The starting design is a nanobody that meets its target, a DUF2513 domain-containing protein from Gammaproteobacteria, mainly through CDR2 and the neighboring framework. All structures and outcomes here are computed, and none has been tested in the laboratory.

Target sequence: MKIDHDYLKGLLEAFEDSGEPQTNIKLLLAQGYDYRTPEFLFHMRLLADRYLISRTNGGMGFGFSEASDSGGSWAVMPLRLTADGHDFLETMRNKEVWNTVKTGFKDASIGTLVDVSKRLFDGYVQKKIDGLLEQ

Starting nanobody: QVQLVETGGGLVQAGGSLRLSCAASGNTFILLDMGWFRQAPGKQRELVAAIPPKGWKLYADSVKGRFTISRDNTKGSVYLQMNSLKPEDTAVYYCAATRAPEDEDDYDYWGRGTQVTVSS

Modelled complex:
Amino acid sequence: MKIDHDYLKGLLEAFEDSGEPQTNIKLLLAQGYDYRTPEFLFHMRLLADRYLISRTNGGMGFGFSEASDSGGSWAVMPLRLTADGHDFLETMRNKEVWNTVKTGFKDASIGTLVDVSKRLFDGYVQKKIDGLLEQ
Amino acid sequence: QVQLVETGGGLVQAGGSLRLSCAASGNTFILLDMGWFRQAPGKQRELVAAIPPKGWKLYADSVKGRFTISRDNTKGSVYLQMNSLKPEDTAVYYCAATRAPEDEDDYDYWGRGTQVTVSS
Repeated sequence: MKIDHDYLKGLLEAFEDSGEPQTNIKLLLAQGYDYRTPEFLFHMRLLADRYLISRTNGGMGFGFSEASDSGGSWAVMPLRLTADGHDFLETMRNKEVWNTVKTGFKDASIGTLVDVSKRLFDGYVQKKIDGLLEQ
Repeated sequence: QVQLVETGGGLVQAGGSLRLSCAASGNTFILLDMGWFRQAPGKQRELVAAIPPKGWKLYADSVKGRFTISRDNTKGSVYLQMNSLKPEDTAVYYCAATRAPEDEDDYDYWGRGTQVTVSS
């Protein structure tokens, strides 16, 4: 399964859109992110592998377990967007940055997407800082 | 129209096991999301486990690894195997069903419930 960039961004936004400092897969389902689908599991694993999301108690995992007898299951547990997750989402909100990432790095790994997005965004911020300091 | 009847509740000592069964009437069982909920006195009803027609099962964090939900589409039944029971598992357990589980607290059909009591 390939990364769906719009799905990834929307899923991170769903974490942020919680009215509480945390969310869970029941609330994500209500926002259209269906835990029963392979696409949800795929993107959640990518976010967890890069520590863009975590459990609120600092524990490992994100609620999905493989069973020895037939596949997997979800536990409903409190999850949050980490500081790194918020930083990545911030880069995606810059249309120039995100459009460059989606077109120029569309087949890149999650790690490359995070790294490239950060580098492009840092360049944007540096130009903005330079402009403010020249006043 | 769907009718749900729970069986298998009772009194058990801590560390023990029970198996709850829910018989569903009607021809649409294979299309339904089935769930077990529980309510202790003075508490809000909470989801325990859910099993969709297709896709992954769902468990409350407090029961994951101890409870197992399963379904038999031929018999039109859903089951909850409860192992390593604790006094805090004491509640009335409800079988529930819905076609559209966008709000898991708003299931369309509910059973009458079966009492589970776990003594220390």

Residues are numbered sequentially along each chain, not by an antibody scheme. The binder's K57, Y59 and D61 make backbone hydrogen bonds with a target strand at W74 and V76. Binder W56 nestles among target R36, L41, F64, G71, G72 and W74, and binder L58 lies against target I25, Y35, W74 and V76. The binder's D33 and D61 form salt bridges with target R36 and R55, respectively, while CDR3 reaches target K26 through E104. Each step edits the template, meaning the best design so far.

Would you keep a variant carrying K57T, L58V, Y59T and E104S, or drop it?

Result: Drop it; predicted binding suffers. The variant cannot be placed reliably on the target. Shortening three consecutive CDR2 side chains may strip away contact around the target's W74 strand, but no single edit can be blamed.

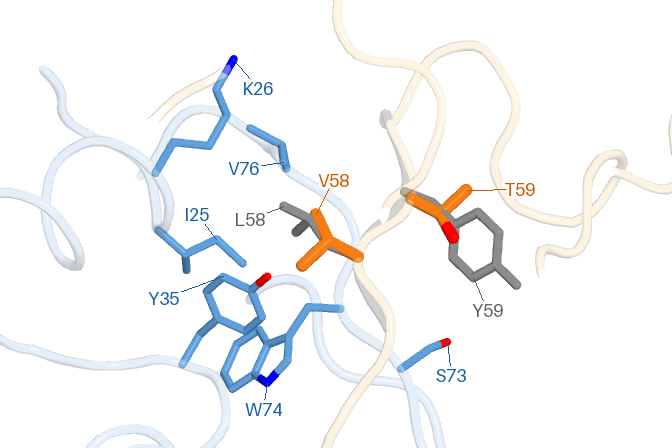
L58V and Y59T, laid onto the earlier pose near target I25, Y35, W74 and V76, with old side chains gray, new ones orange and target residues blue. In every panel, a dashed line is a polar contact in that particular model; a bond that most other predictions lack is treated as absent in the text.

True or false: relative to the template, G55W would favor binding.

Result: False; it is predicted to disfavor binding. G55 in CDR2 only grazes target R36, and with tryptophan there the pose becomes uncertain. The loop may need glycine's flexibility or lack room for a large ring.

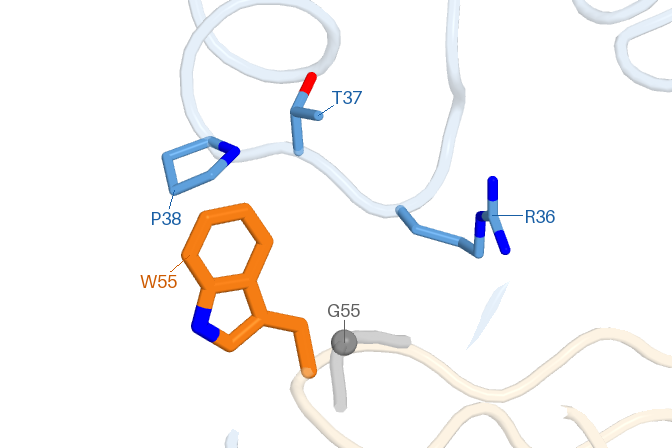
G55W beside target R36, T37 and P38.

Say we engineer D33W, L58I, Y59L and D105Q into the binder. Gain, loss, or no real change?

Result: A predicted loss, with no dependable pose. Tryptophan cannot replace the salt bridge from D33 in CDR1 to target R36, and the side chains at 58 and 59 are reshaped along the target strand. Either could matter, as could losing D105's charge near target K26.

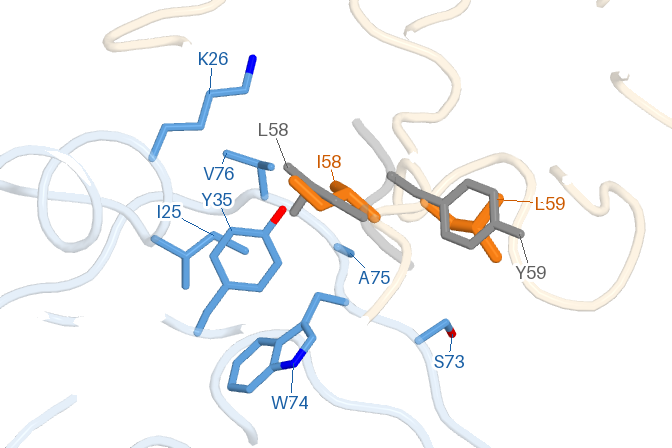
L58I and Y59L near target I25, Y35, S73, W74 and V76.

What happens to binding when the binder carries W56Y?

Result: Predicted binding improves, and Y56 enters the template. Tyrosine keeps tryptophan's contacts with target R36, L41, F64, G72 and W74, trades G71 for T37, and adds a backbone hydrogen bond with R36. The smaller ring may let CDR2 settle closer while still covering this partly hydrophobic pocket.

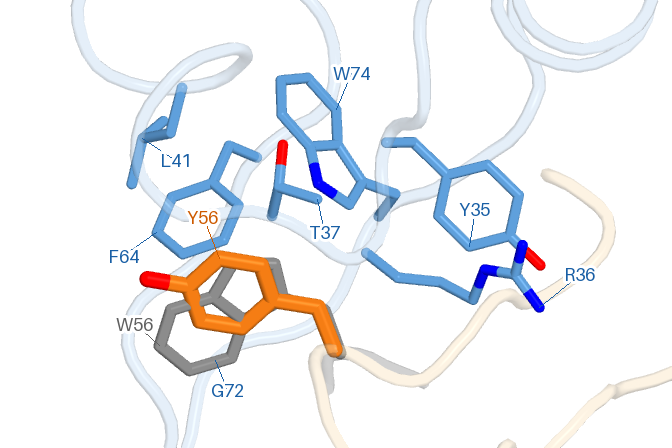
W56Y among target R36, T37, L41, F64, G72 and W74.

Would you keep the E102L variant or drop it?

Result: Either way; predicted binding hardly shifts, so the template stands. In CDR3, E102 brushes target L29 and A30, and leucine brushes L29 and R36. A hydrophobic side chain seems to earn little from such glancing contact.

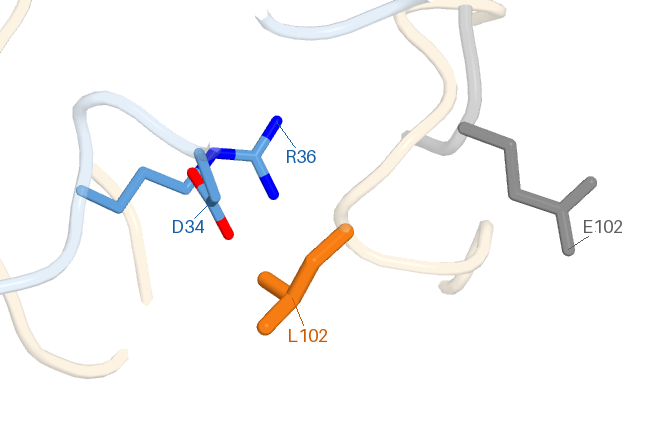
E102L near target D34 and R36, with the old binder laid onto the new pose.

True or false: Y56I would favor binding.

Result: False; it is predicted to disfavor binding strongly. The tyrosine ring spans the target pocket from R36 to F64, whereas the isoleucine variant finds no convincing fit. Hydrophobic character alone appears insufficient here.

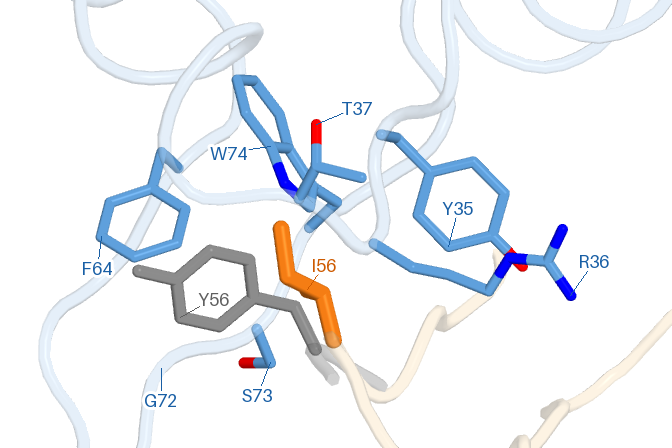
Y56I, laid onto the earlier pose, among target R36, T37, F64 and W74.

Say we introduce K54Y, G55Q, P101A and E102D. Gain, loss, or no real change?

Result: A large predicted loss, leaving the pose unresolved. All four original residues touch the target only lightly, around R36, L29 and A30. Replacing a glycine and a proline may disturb the shapes of CDR2 and CDR3, though this step cannot separate the edits.

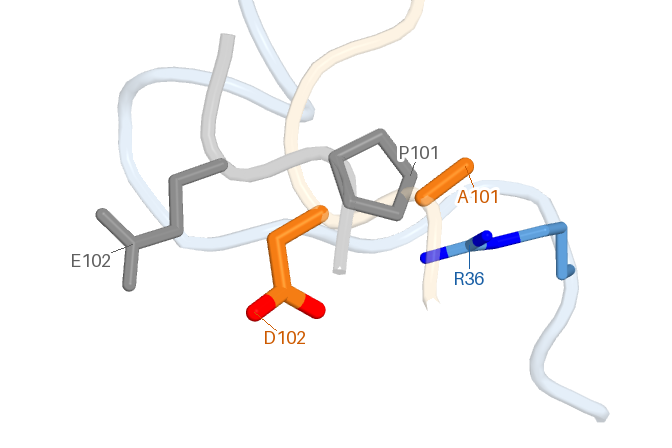
P101A and E102D near target R36.

What happens to binding with Y56V?

Result: Predicted binding deteriorates sharply, and no trustworthy complex emerges. Like isoleucine, valine branches close to the backbone and probably cannot reach across target L41, F64 and W74 as an aromatic ring does.

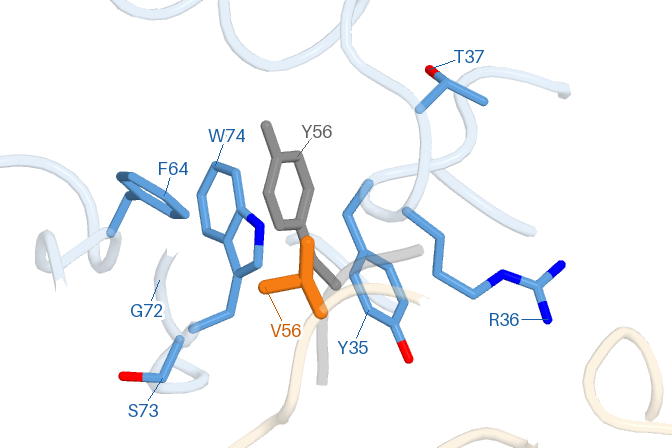
Y56V among target R36, T37, F64 and W74.

Would you keep the L58E variant or drop it?

Result: Drop it; predicted binding suffers badly. L58 occupies a hydrophobic patch formed by target I25, Y35, W74 and V76, and the glutamate variant has no well-defined pose. Burying a charge among those side chains is probably costly.

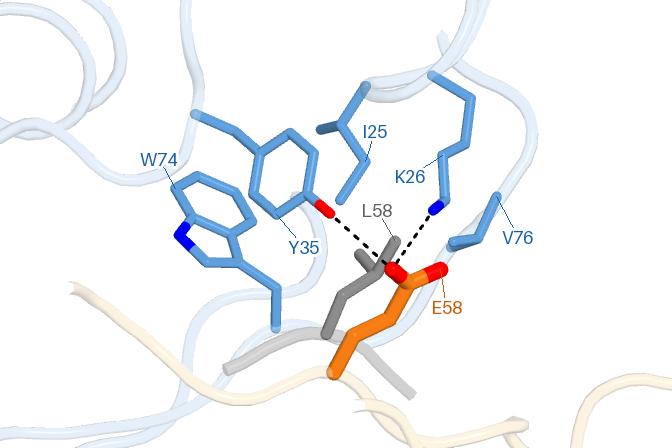
L58E beside target I25, Y35, W74 and V76.

True or false: K57L would favor binding.

Result: True, by prediction, and L57 joins the template. Leucine keeps the backbone hydrogen bond with target W74, adds another with G72, and rests against S70 and S73, although binder Y56 loses touch with W74. Leucine seems to fit this target loop more snugly than the flexible lysine, extending the backbone pairing.

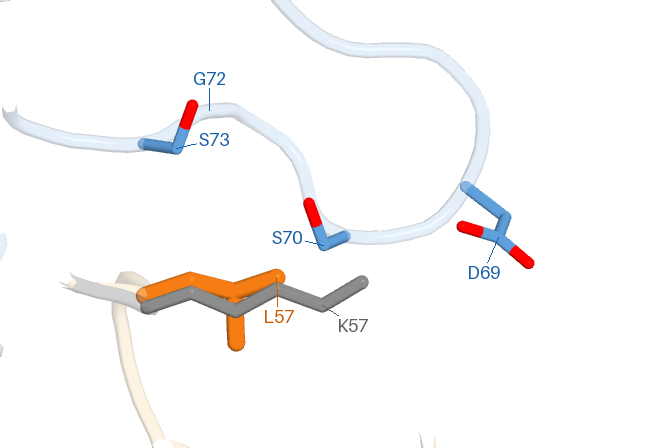
K57L beside target D69, S70, G72 and S73.

Say we engineer L57I into the binder. Gain, loss, or no real change?

Result: A predicted loss. Isoleucine holds on to target S73 and W74 but gives up the S70 contact and the G72 hydrogen bond, while binder Y56 regains W74. Since the two side chains are isomers, the position of the branch probably matters.

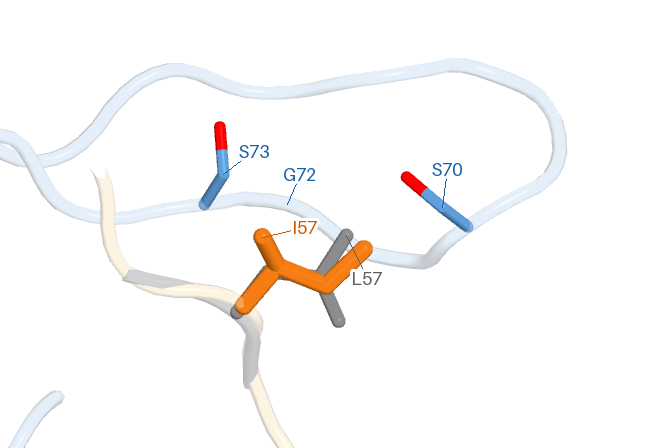
L57I beside target S70, G72 and S73.

What happens to binding when the binder carries E102T?

Result: Predicted binding improves, and T102 is carried forward. Threonine only skims target K26 and L29, where glutamate skimmed A30. The larger change is next door: binder D103 now meets target K26, L27 and A30, while binder E104 leaves K26. The benefit may come from repositioning CDR3 along this helix.

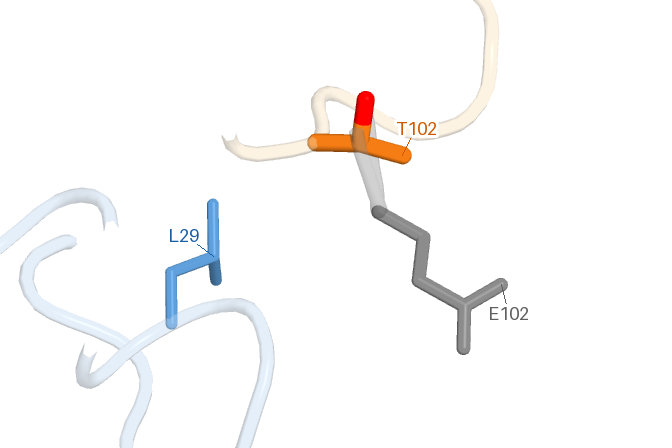
E102T near target L29.

Would you keep the Y107F variant or drop it?

Result: Drop it; predicted binding suffers. Neither ring has a lasting target contact, yet binder P101 loses target L29 and binder D103 loses K26 and L27, as E104 returns to K26. Removing the hydroxyl may shift CDR3 indirectly.

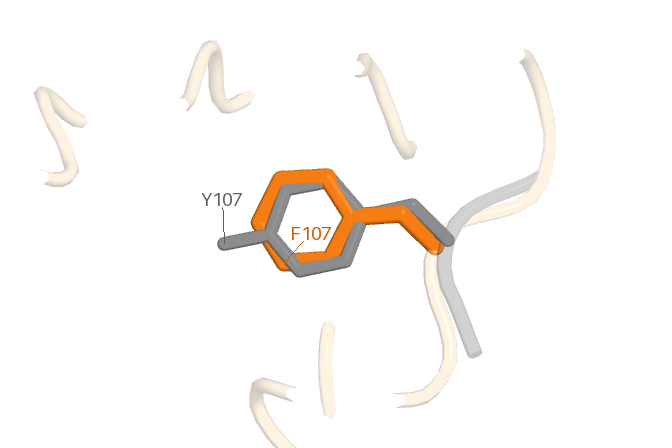
Y107F, with no target residue close enough to draw.

True or false: L31I would favor binding.

Result: False; predicted binding is essentially unaffected, and the template keeps L31. Neither side chain at this CDR1 position consistently reaches the target.

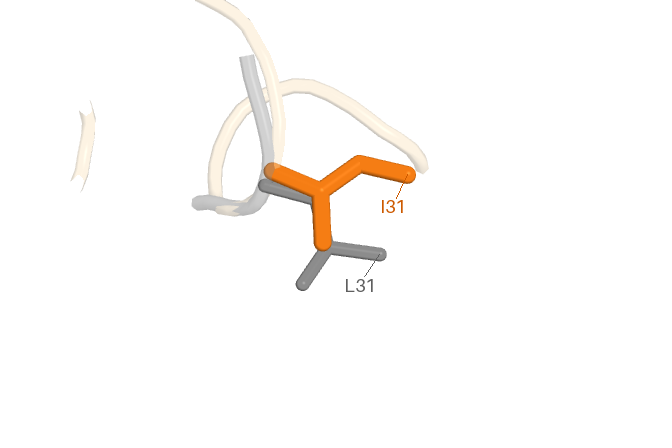
L31I, with no target residue close enough to draw.

Say we introduce D108A. Gain, loss, or no real change?

Result: A predicted loss. Position 108 stays off the interface, but binder P101 loses target L29 and R36, and binder D103 loses K26. The aspartate may help hold this version of CDR3 in shape.

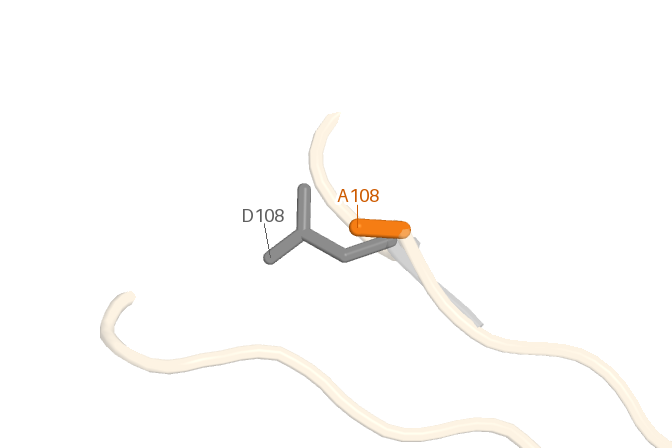
D108A, with no target residue close enough to draw.

What happens to binding with D106Y?

Result: Predicted binding deteriorates. Neither aspartate nor tyrosine holds a target contact, while binder P101 parts from target L29 and binder D103 from K26 and L27. Again the effect seems to pass through the shape of CDR3.

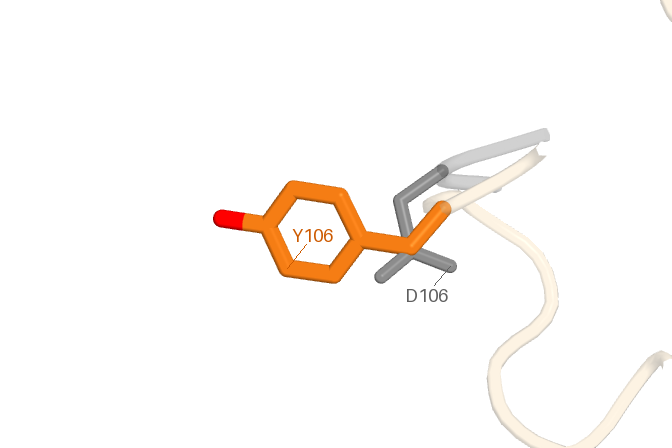
D106Y, with no target residue close enough to draw.

Would you keep a variant carrying A100R, E104L, Y107F and D108A, or drop it?

Result: Keep it; predicted binding improves, and all four edits enter the template. E104 had no steady contact by this stage, whereas L104 lies against target K26, L29 and Y35, a surface suited to a nonpolar side chain. R100 grazes target R36, and F107 and A108 remain off the interface. Binder P101 exchanges its packing against L29 and R36 for a backbone hydrogen bond to R36, and binder L58 loses target W74. Leucine is a plausible contributor, but it is never tested alone. Y107F and D108A are each unfavorable singly, so their effects may depend on context or be outweighed here.

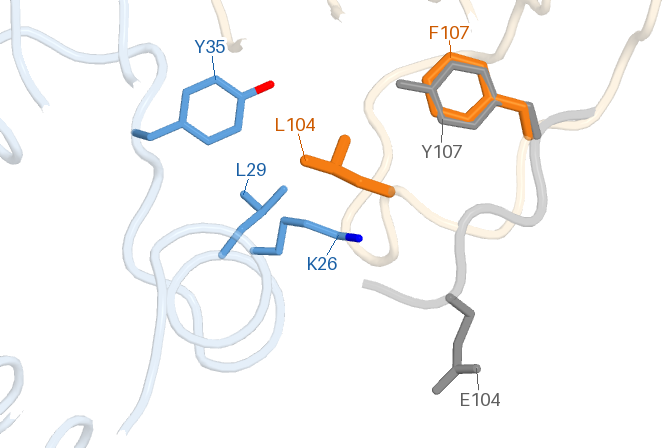
E104L and Y107F, with target K26, L29 and Y35 drawn and the old binder laid onto the new pose.

This variant is the best overall, carrying W56Y, K57L, A100R, E102T, E104L, Y107F and D108A. It is predicted to bind far better than the start, with a confidently modelled interface.

Final nanobody: QVQLVETGGGLVQAGGSLRLSCAASGNTFILLDMGWFRQAPGKQRELVAAIPPKGYLLYADSVKGRFTISRDNTKGSVYLQMNSLKPEDTAVYYCAATRRPTDLDDFAYWGRGTQVTVSS

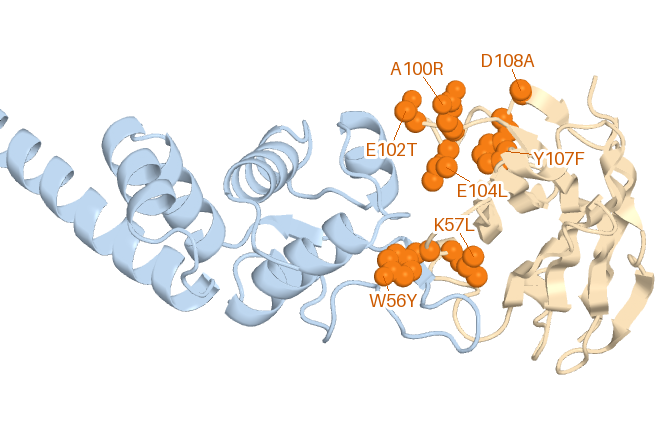
The final complex, with the target pale blue, the binder pale orange and side chains that differ from the start as orange spheres.

What does this target want from a binder? The predictions favor a CDR2 whose backbone pairs with target G72, W74 and V76 through binder positions 57 and 59. Position 56 needs an aromatic ring for the pocket at target R36, L41 and F64, preferably tyrosine. Leucine suits 57, against target S70 and S73, and 58, against target I25, Y35 and V76. Around this core, the best design keeps D33's salt bridge with target R36 and K64's hydrogen bonds to target S65 and S73, though neither is tested in isolation.

In CDR3, the favored combination has threonine at 102, leucine at 104 against target K26, L29 and Y35, and D105 forming a salt bridge with K26. The predictions argue against isoleucine or valine at 56, isoleucine at 57, glutamate at 58 and tryptophan in place of G55. They also advise care at 106 to 108, where edits away from the target can disturb contacts elsewhere in the loop.